# Nanobody variants against a gamma-butyrobetaine hydroxylase-like N-terminal domain-containing protein

Target sequence: MVMEAHVSLTAIERSDEDCILRFADGASFRIGYLSIRKRCQCAKCKPRQANEQRRMEFEEEIERYMLEKPSVEVVGRYAIRLVWPTGCSSGIHSFTHLREIAEELGTGL

Starting nanobody, numbered sequentially along the chain: QLQLVESGGGLVQAGGSLRLSCTASGSVDTQGWFRQGPGKEREFVASIRWDSGDDYYADSVKGRFTISRDNAKNTLYLQMNSLKSEDTAVYYCAAVTDKNSPIAFVHWGKGTRVTVSS

Modelled complex:
């Protein structure tokens, strides 16, 4: 399946533990902050997802965080950074990556 | 508290046009329009950034709807042309007031109803 290169994130509606991601094609997803955080693509987090064993250890560590409503910075035209009150705030999530996470781990609205 | 007041909704024939307005009571960073059709979840329609004037549209309305803003009146507009029955919805004005979170809409108006008949 070919993913569209132009799927833009147009809005995020944040609640305390989850958010709604809304895309230009009309798709919307509810997804937990933990699910997004476990898929961080930053230089420190990405290697920890390199295989199943490392990913399991990484996810167990993340599950111990108290994840609260993040600040959302727009990066360029195609990504956001989620700035968590605690933990890692280095990860940039492209709109395409967010769509993939939302389709895999979120709930379609 | 920031207030957003929509107007301009009504009944219109398919192929027709309407212009929605939204007056804000204070400063905003991004404003937008969302809509909720019968039995559907709320969806994004269009937005405009105050500082850059950049606008963004849902794919379903591109080429038919135009978002704009009158700075002197602190008023957001949505010009809706070539209306279709699937555009029938309550249209909500929304705003972002956090410069660090420019697509995180948190302020909502009460909505204005648009009905497109065949």
């Amino acid at each position: 399946m070919v993913m569209e290169a132009h799927v833009s994130l147009t809005a995020i509606e944040r609640s305390d533990e989850d958010c709604i991601l809304r895309f230009a094609d009309g798709a919307s997803f509810r997804i937990g902050y933990l699910s997004i955080r476990k898929r961080c693509q930053c230089a420190k987090c990405k290697p920890r997802q390199a295989n199943e064993q490392r990913r399991m250890e990484f996810e167990e560590e993340i599950e111990r965080y108290m994840l609260e409503k993040p600040s959302v910075e727009v990066v360029g035209r195609y990504a956001i950074r989620l700035v968590w009150p605690t933990g890692c705030s280095s990860g940039i999530h492209s709109f395409t990556h967010l769509r993939e996470i939302a389709e895999e781990l979120g709930t379609g609205l | 508290q920031l207030q957003l007041v929509e107007s301009g909704g009504g009944l219109v024939q398919a192929g027709g046009s309407l212009r929605l307005s939204c007056t804000a009571s204070g400063s905003v960073d991004t404003q937008g329009w969302f809509r909720q059709g019968p039995g559907k979840e709320r969806e994004f329609v269009a937005s405009i950034r105050w500082d850059s004037g950049d606008d963004y549209y849902a794919d379903s309305v591109k080429g038919r709807f135009t978002i704009s803003r009158d700075n002197a009146k602190n008023t957001l507009y949505l010009q809706m042309n070539s209306l279709k029955s699937e555009d029938t919805a309550v249209y909500y004005c929304a705003a972002v007031t956090d410069k660090n979170s420019p697509i995180a809409f948190v302020h909502w108006g009460k909505g204005t109803r648009v009905t497109v008949s065949s």

All structures and binding effects described here were predicted by computation, and none was measured.

## CDR3 and the edge of CDR2

The first mutant, N100M/S101F, changed two neighbours in the nanobody's CDR3. N100 grazed target V72 and E73, while S101 rested against V72 and hydrogen-bonded to its backbone. The pair ranked far worse than the start and was dropped. No reliable complex emerged, possibly because the serine's hydrogen bond was lost, though either change could have been responsible.

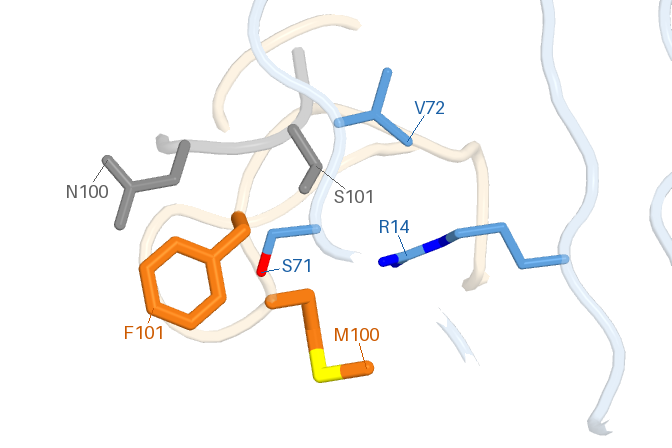
N100M/S101F laid onto the earlier pose near target R14, S71 and V72, with old side chains gray, new ones orange and target residues blue. These views use one predicted model apiece and draw its polar contacts as dashes; some don't hold up in repeat predictions, and the text doesn't count them.

D55T/Y56F altered the end of CDR2, where D55 had no stable target contact and Y56 only brushed target R77. The result was a predicted gain, and this mutant became the current lead. Neither new residue held a contact with the target, so the contacts did not explain the improvement.

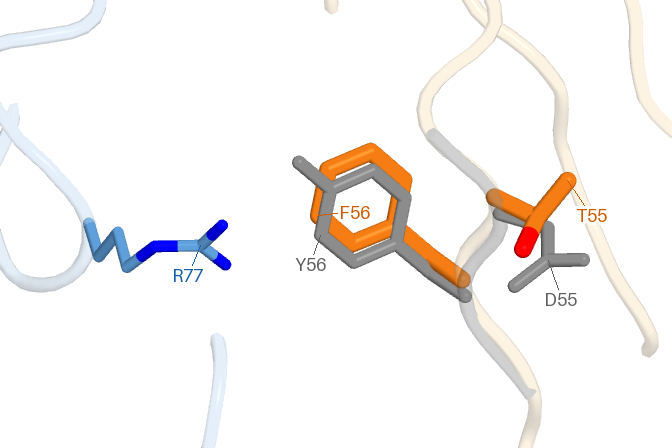
D55T/Y56F, shown with target R77.

F105I replaced a CDR3 residue that lay against target A11 and shared a backbone hydrogen bond with target I12. It brought a large predicted loss against the current lead and could not be placed with confidence. A shorter, beta-branched side chain may have covered the small alanine less well than a flat ring did.

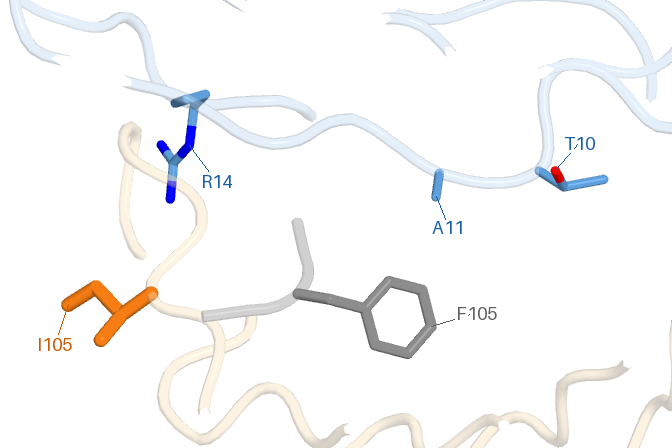
F105I overlaid on the earlier pose beside target T10, A11 and R14.

## Around target R14

A104F put an aromatic ring at a CDR3 position that lightly touched target I12 and R14. This mutant ranked far worse, and its binding mode was uncertain. The space beside the target strand was probably too tight for phenylalanine.

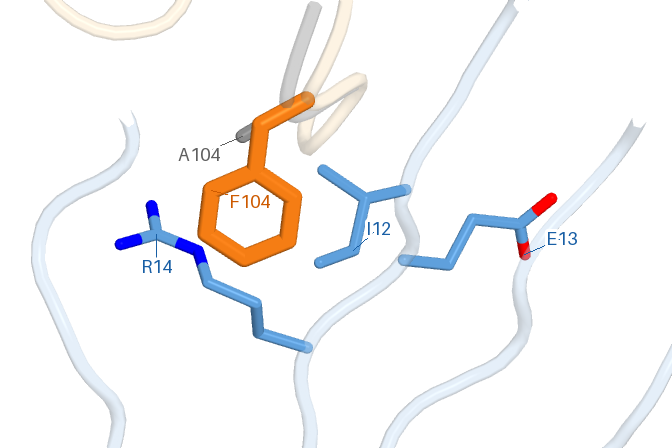
A104F on the earlier pose, with target I12, E13 and R14.

V106Q swapped a CDR3 valine with no persistent target contact for a longer, polar residue. It ranked better and was carried forward with D55T/Y56F. Q106 just reached target R14, and nanobody D98 gained a salt bridge to that arginine. Glutamine may have helped indirectly, by favouring an arrangement in which the two charges could meet.

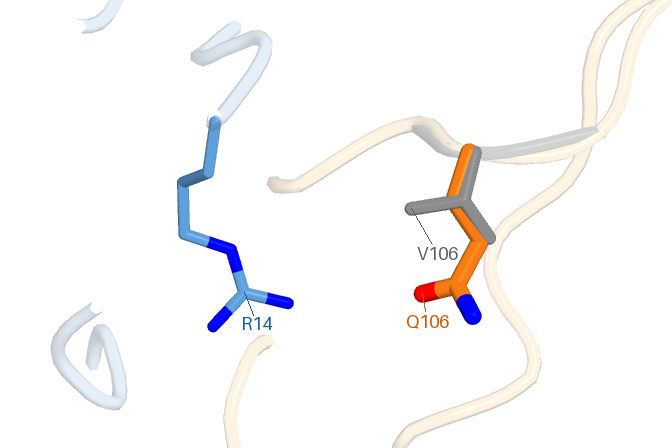
V106Q, shown with target R14.

In the current lead, S101 hydrogen-bonded to target R14 as well as to the backbone of target V72, against which it still sat. Changing it to leucine, S101L, gave a large predicted loss and no dependable pose. Leucine is bulkier and has no hydroxyl, which likely made it a poor match for these polar partners.

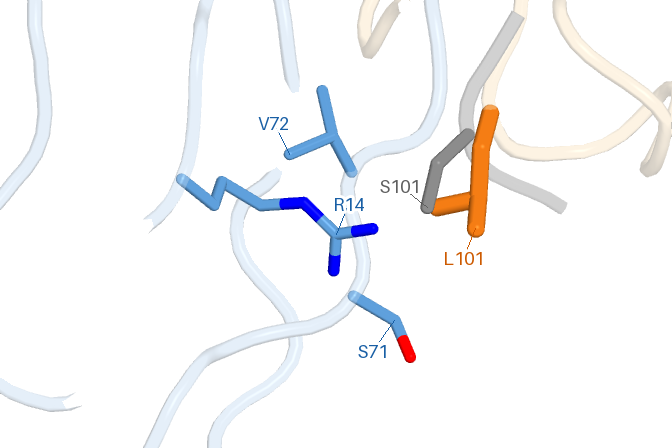
S101L among target R14, S71 and V72.

## The CDR1 and CDR2 flanks and the V72–V74 strand

F56Y restored the starting tyrosine where F56 had no lasting target contact. The ranking was essentially unchanged, and the current lead kept F56. Y56 did not engage the target either. Since its hydroxyl seemed to matter little, D55T was the likelier source of the earlier paired gain.

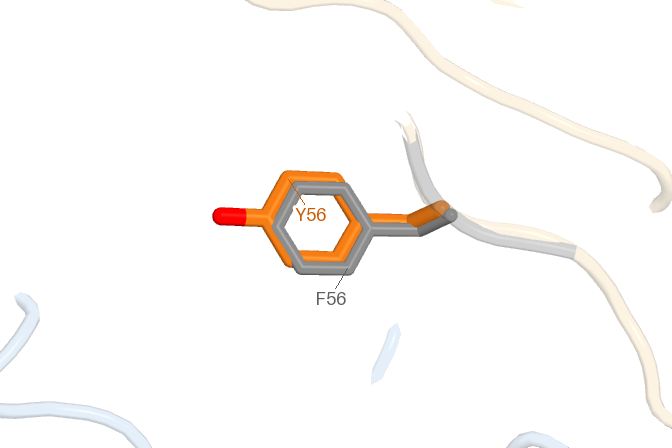
F56Y, with no target residue near enough to draw.

S101D/P102M changed both the serine bonded to target R14 and V72 and the proline resting on target V74. The mutant ranked far below the current lead, with no trustworthy placement. Aspartate cannot normally donate a side-chain hydrogen bond, and removing proline may have loosened the loop, but the two effects could not be separated.

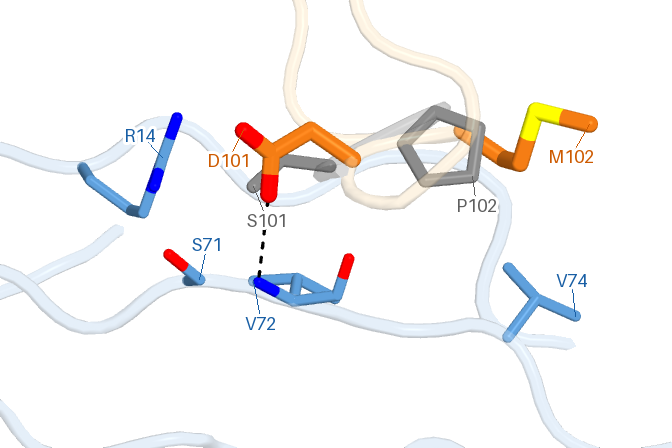
S101D/P102M beside target R14, S71, V72 and V74.

Q31M changed a CDR1 residue that made no regular contact with the target. A predicted gain followed, and the current lead now carried Q31M/D55T/Y56F/V106Q. M31 formed no stable contact either. Better packing within the nanobody was one possibility, but the interface offered no explanation.

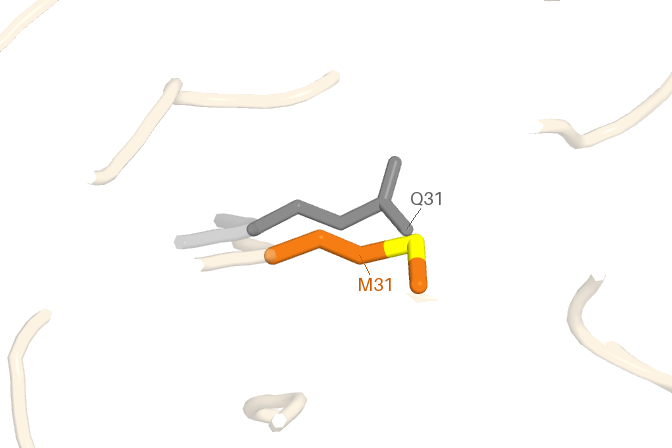
Q31M, with no target residue within drawing range.

N100W placed the largest side chain where asparagine had skimmed target V72 and E73. The predicted loss was large, and the complex was poorly defined. Tryptophan may have crowded the target strand or disturbed the shape of CDR3.

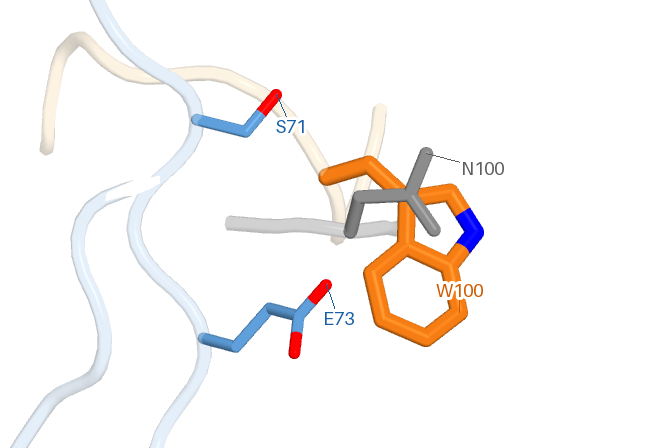
N100W superimposed on the earlier pose near target S71 and E73.

R49E/S101R reversed a CDR2 charge at the fringe of target V74 and replaced the serine bonded to the backbone of target V72. Together these changes ranked far worse and left the pose unresolved. R101 might have been too long, or repelled by target R14, although the charge reversal could also have contributed.

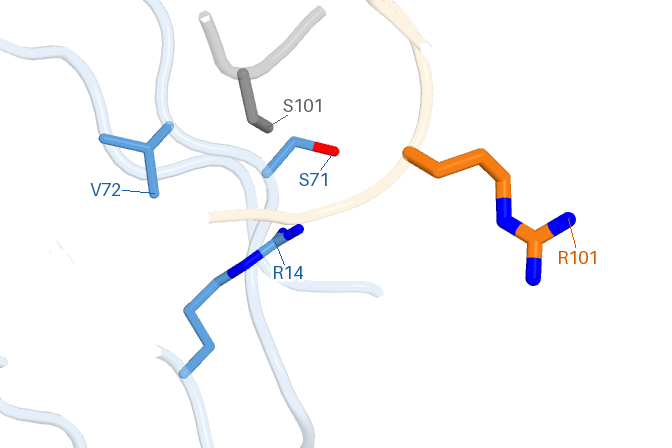
S101R from this pair, laid onto the earlier pose with target R14, S71 and V72.

N100V introduced a residue close in size to the asparagine that grazed target V72 and E73. It ranked far worse, with no convincing complex. Bulk alone therefore seemed unlikely to explain the losses at this position. Asparagine readily adopts turn conformations and can hydrogen-bond within a loop, so it may have supported CDR3 in a way the hydrophobic replacements could not.

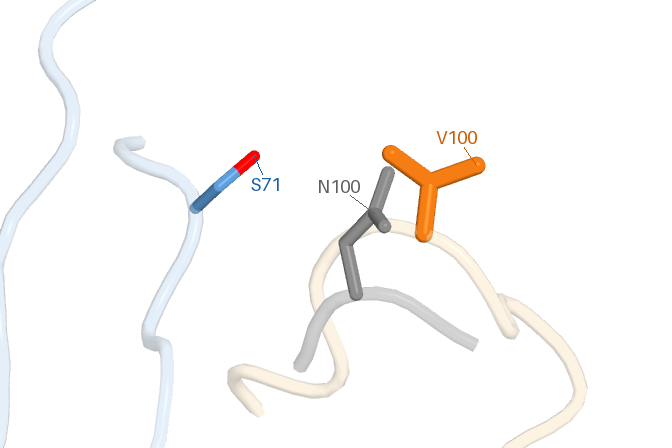
N100V on the earlier pose, next to target S71.

R49Q/S101T neutralised the arginine that brushed target V74 and added a methyl group to the serine facing target V72. The outcome was a large predicted loss, and no new contacts could be assigned reliably. Threonine kept the hydroxyl, so its branching may have fitted badly, or R49 may have mattered more than its slight contact suggested.

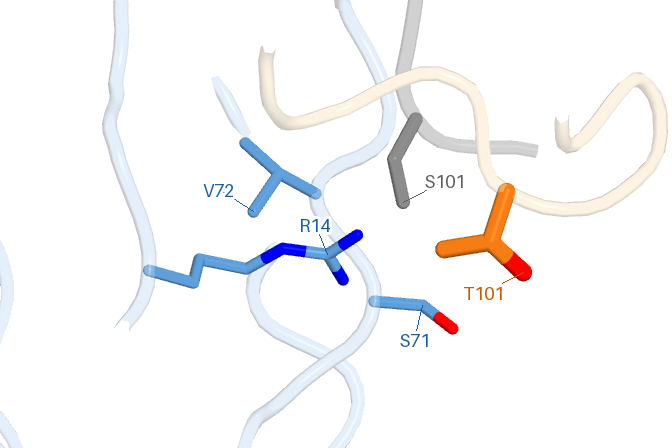
S101T from this pair, overlaid on the earlier pose with target R14, S71 and V72.

## CDR3 along target L9–R14 and V72

D98Q removed the negative charge that paired with target R14. This mutant ranked far worse than the current lead and lacked a credible pose. Glutamine can hydrogen-bond but cannot form a salt bridge, so the result supported a role for the charge pair.

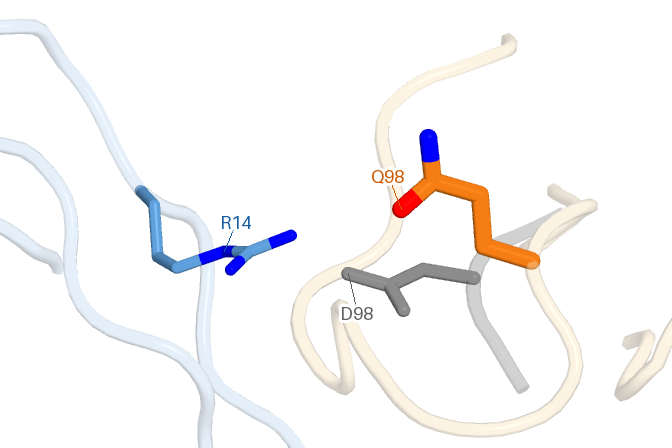
D98Q laid onto the earlier pose beside target R14.

I103L moved the branch point of a side chain nestled against target L9, I12 and V72, at a residue whose backbone also bonded to that of I12. The predicted loss was large. L103 kept the backbone bond and the L9 contact, but leaned on target V74 instead of I12 and V72. The site apparently depended on isoleucine's shape as well as its hydrophobicity.

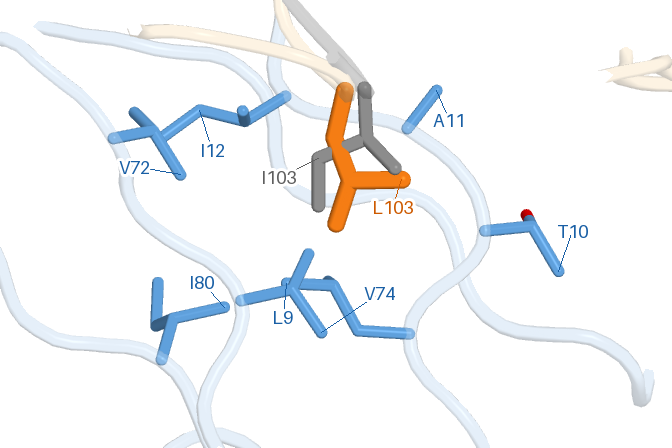
I103L among target L9, T10, A11, I12, V72, V74 and I80.

I103F/A104D enlarged that same isoleucine and put an acid in place of A104, which by then sat against target R14. The pair ranked far worse, and its placement was uncertain. Any attraction between D104 and the arginine seemed insufficient, and either larger side chain could have disrupted the close approach of the two backbones.

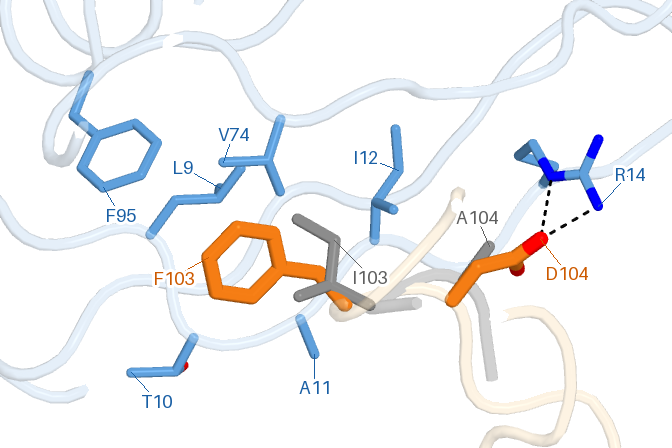
I103F/A104D with target L9, T10, A11, I12, R14, V74 and F95.

S101F alone replaced the serine that touched target V72 and bonded to its backbone. It produced a large predicted loss with no well-defined complex, so the current lead stood. Phenylalanine was thus unfavourable even without N100M, probably because it added bulk and removed the hydrogen bond.

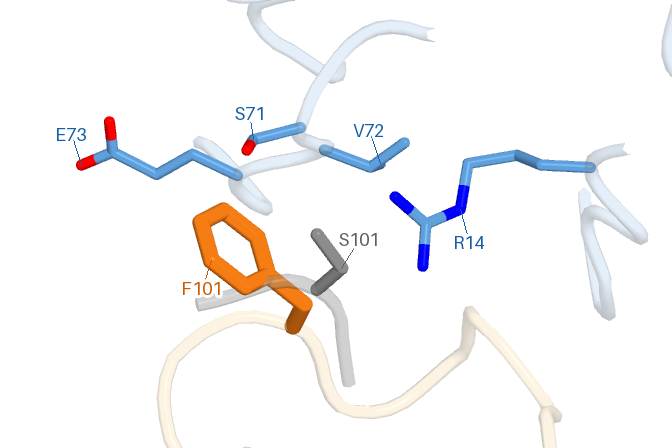
S101F near target R14, S71, V72 and E73.

## The whole interface

The best design was Q31M/D55T/Y56F/V106Q, which ranked far better than the start and had a confidently predicted interface.

Its sequence: QLQLVESGGGLVQAGGSLRLSCTASGSVDTMGWFRQGPGKEREFVASIRWDSGDTFYADSVKGRFTISRDNAKNTLYLQMNSLKSEDTAVYYCAAVTDKNSPIAFQHWGKGTRVTVSS

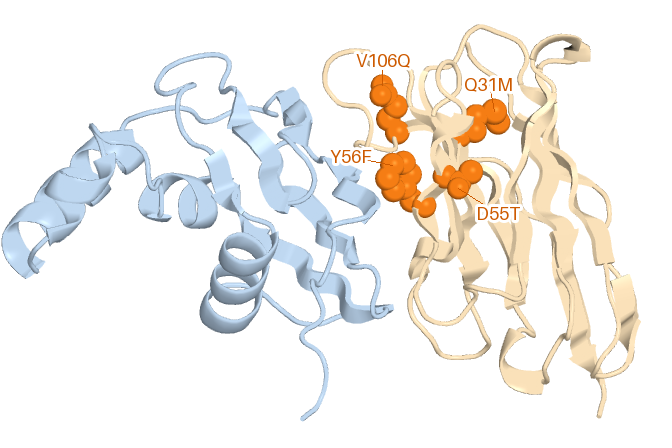
The final complex, with the target pale blue, the nanobody pale orange and the side chains changed by Q31M/D55T/Y56F/V106Q as orange spheres.

The predictions favoured a CDR3 fitted closely to two target strands. Nanobody I103 and F105 made backbone hydrogen bonds with target I12, with the isoleucine lodged against L9, I12 and V72 and the aromatic ring over A11. A small hydroxyl at S101 met the backbone of target V72, and P102 lay on V74, although the proline was never changed alone. Around target R14, the preferred nanobody residues were an acid at 98, a small alanine at 104 and glutamine rather than valine at 106.

The framework contacts were not varied. Nanobody F34 lay against target A11 and R22, F44 against T10, W108 against E13 and E41 against L109. Nanobody R42 formed a salt bridge with target E13, and D59 shared a backbone bond with target A24.

Overall, the predictions argued against extra bulk at nanobody positions 101 and 104, reshaped hydrophobic side chains at 103 and 105, loss of charge at 98, and hydrophobic replacements for N100 despite its light contact. They favoured keeping that core intact and varying its periphery, with methionine at 31, glutamine at 106, probably threonine at 55, and either phenylalanine or tyrosine at 56.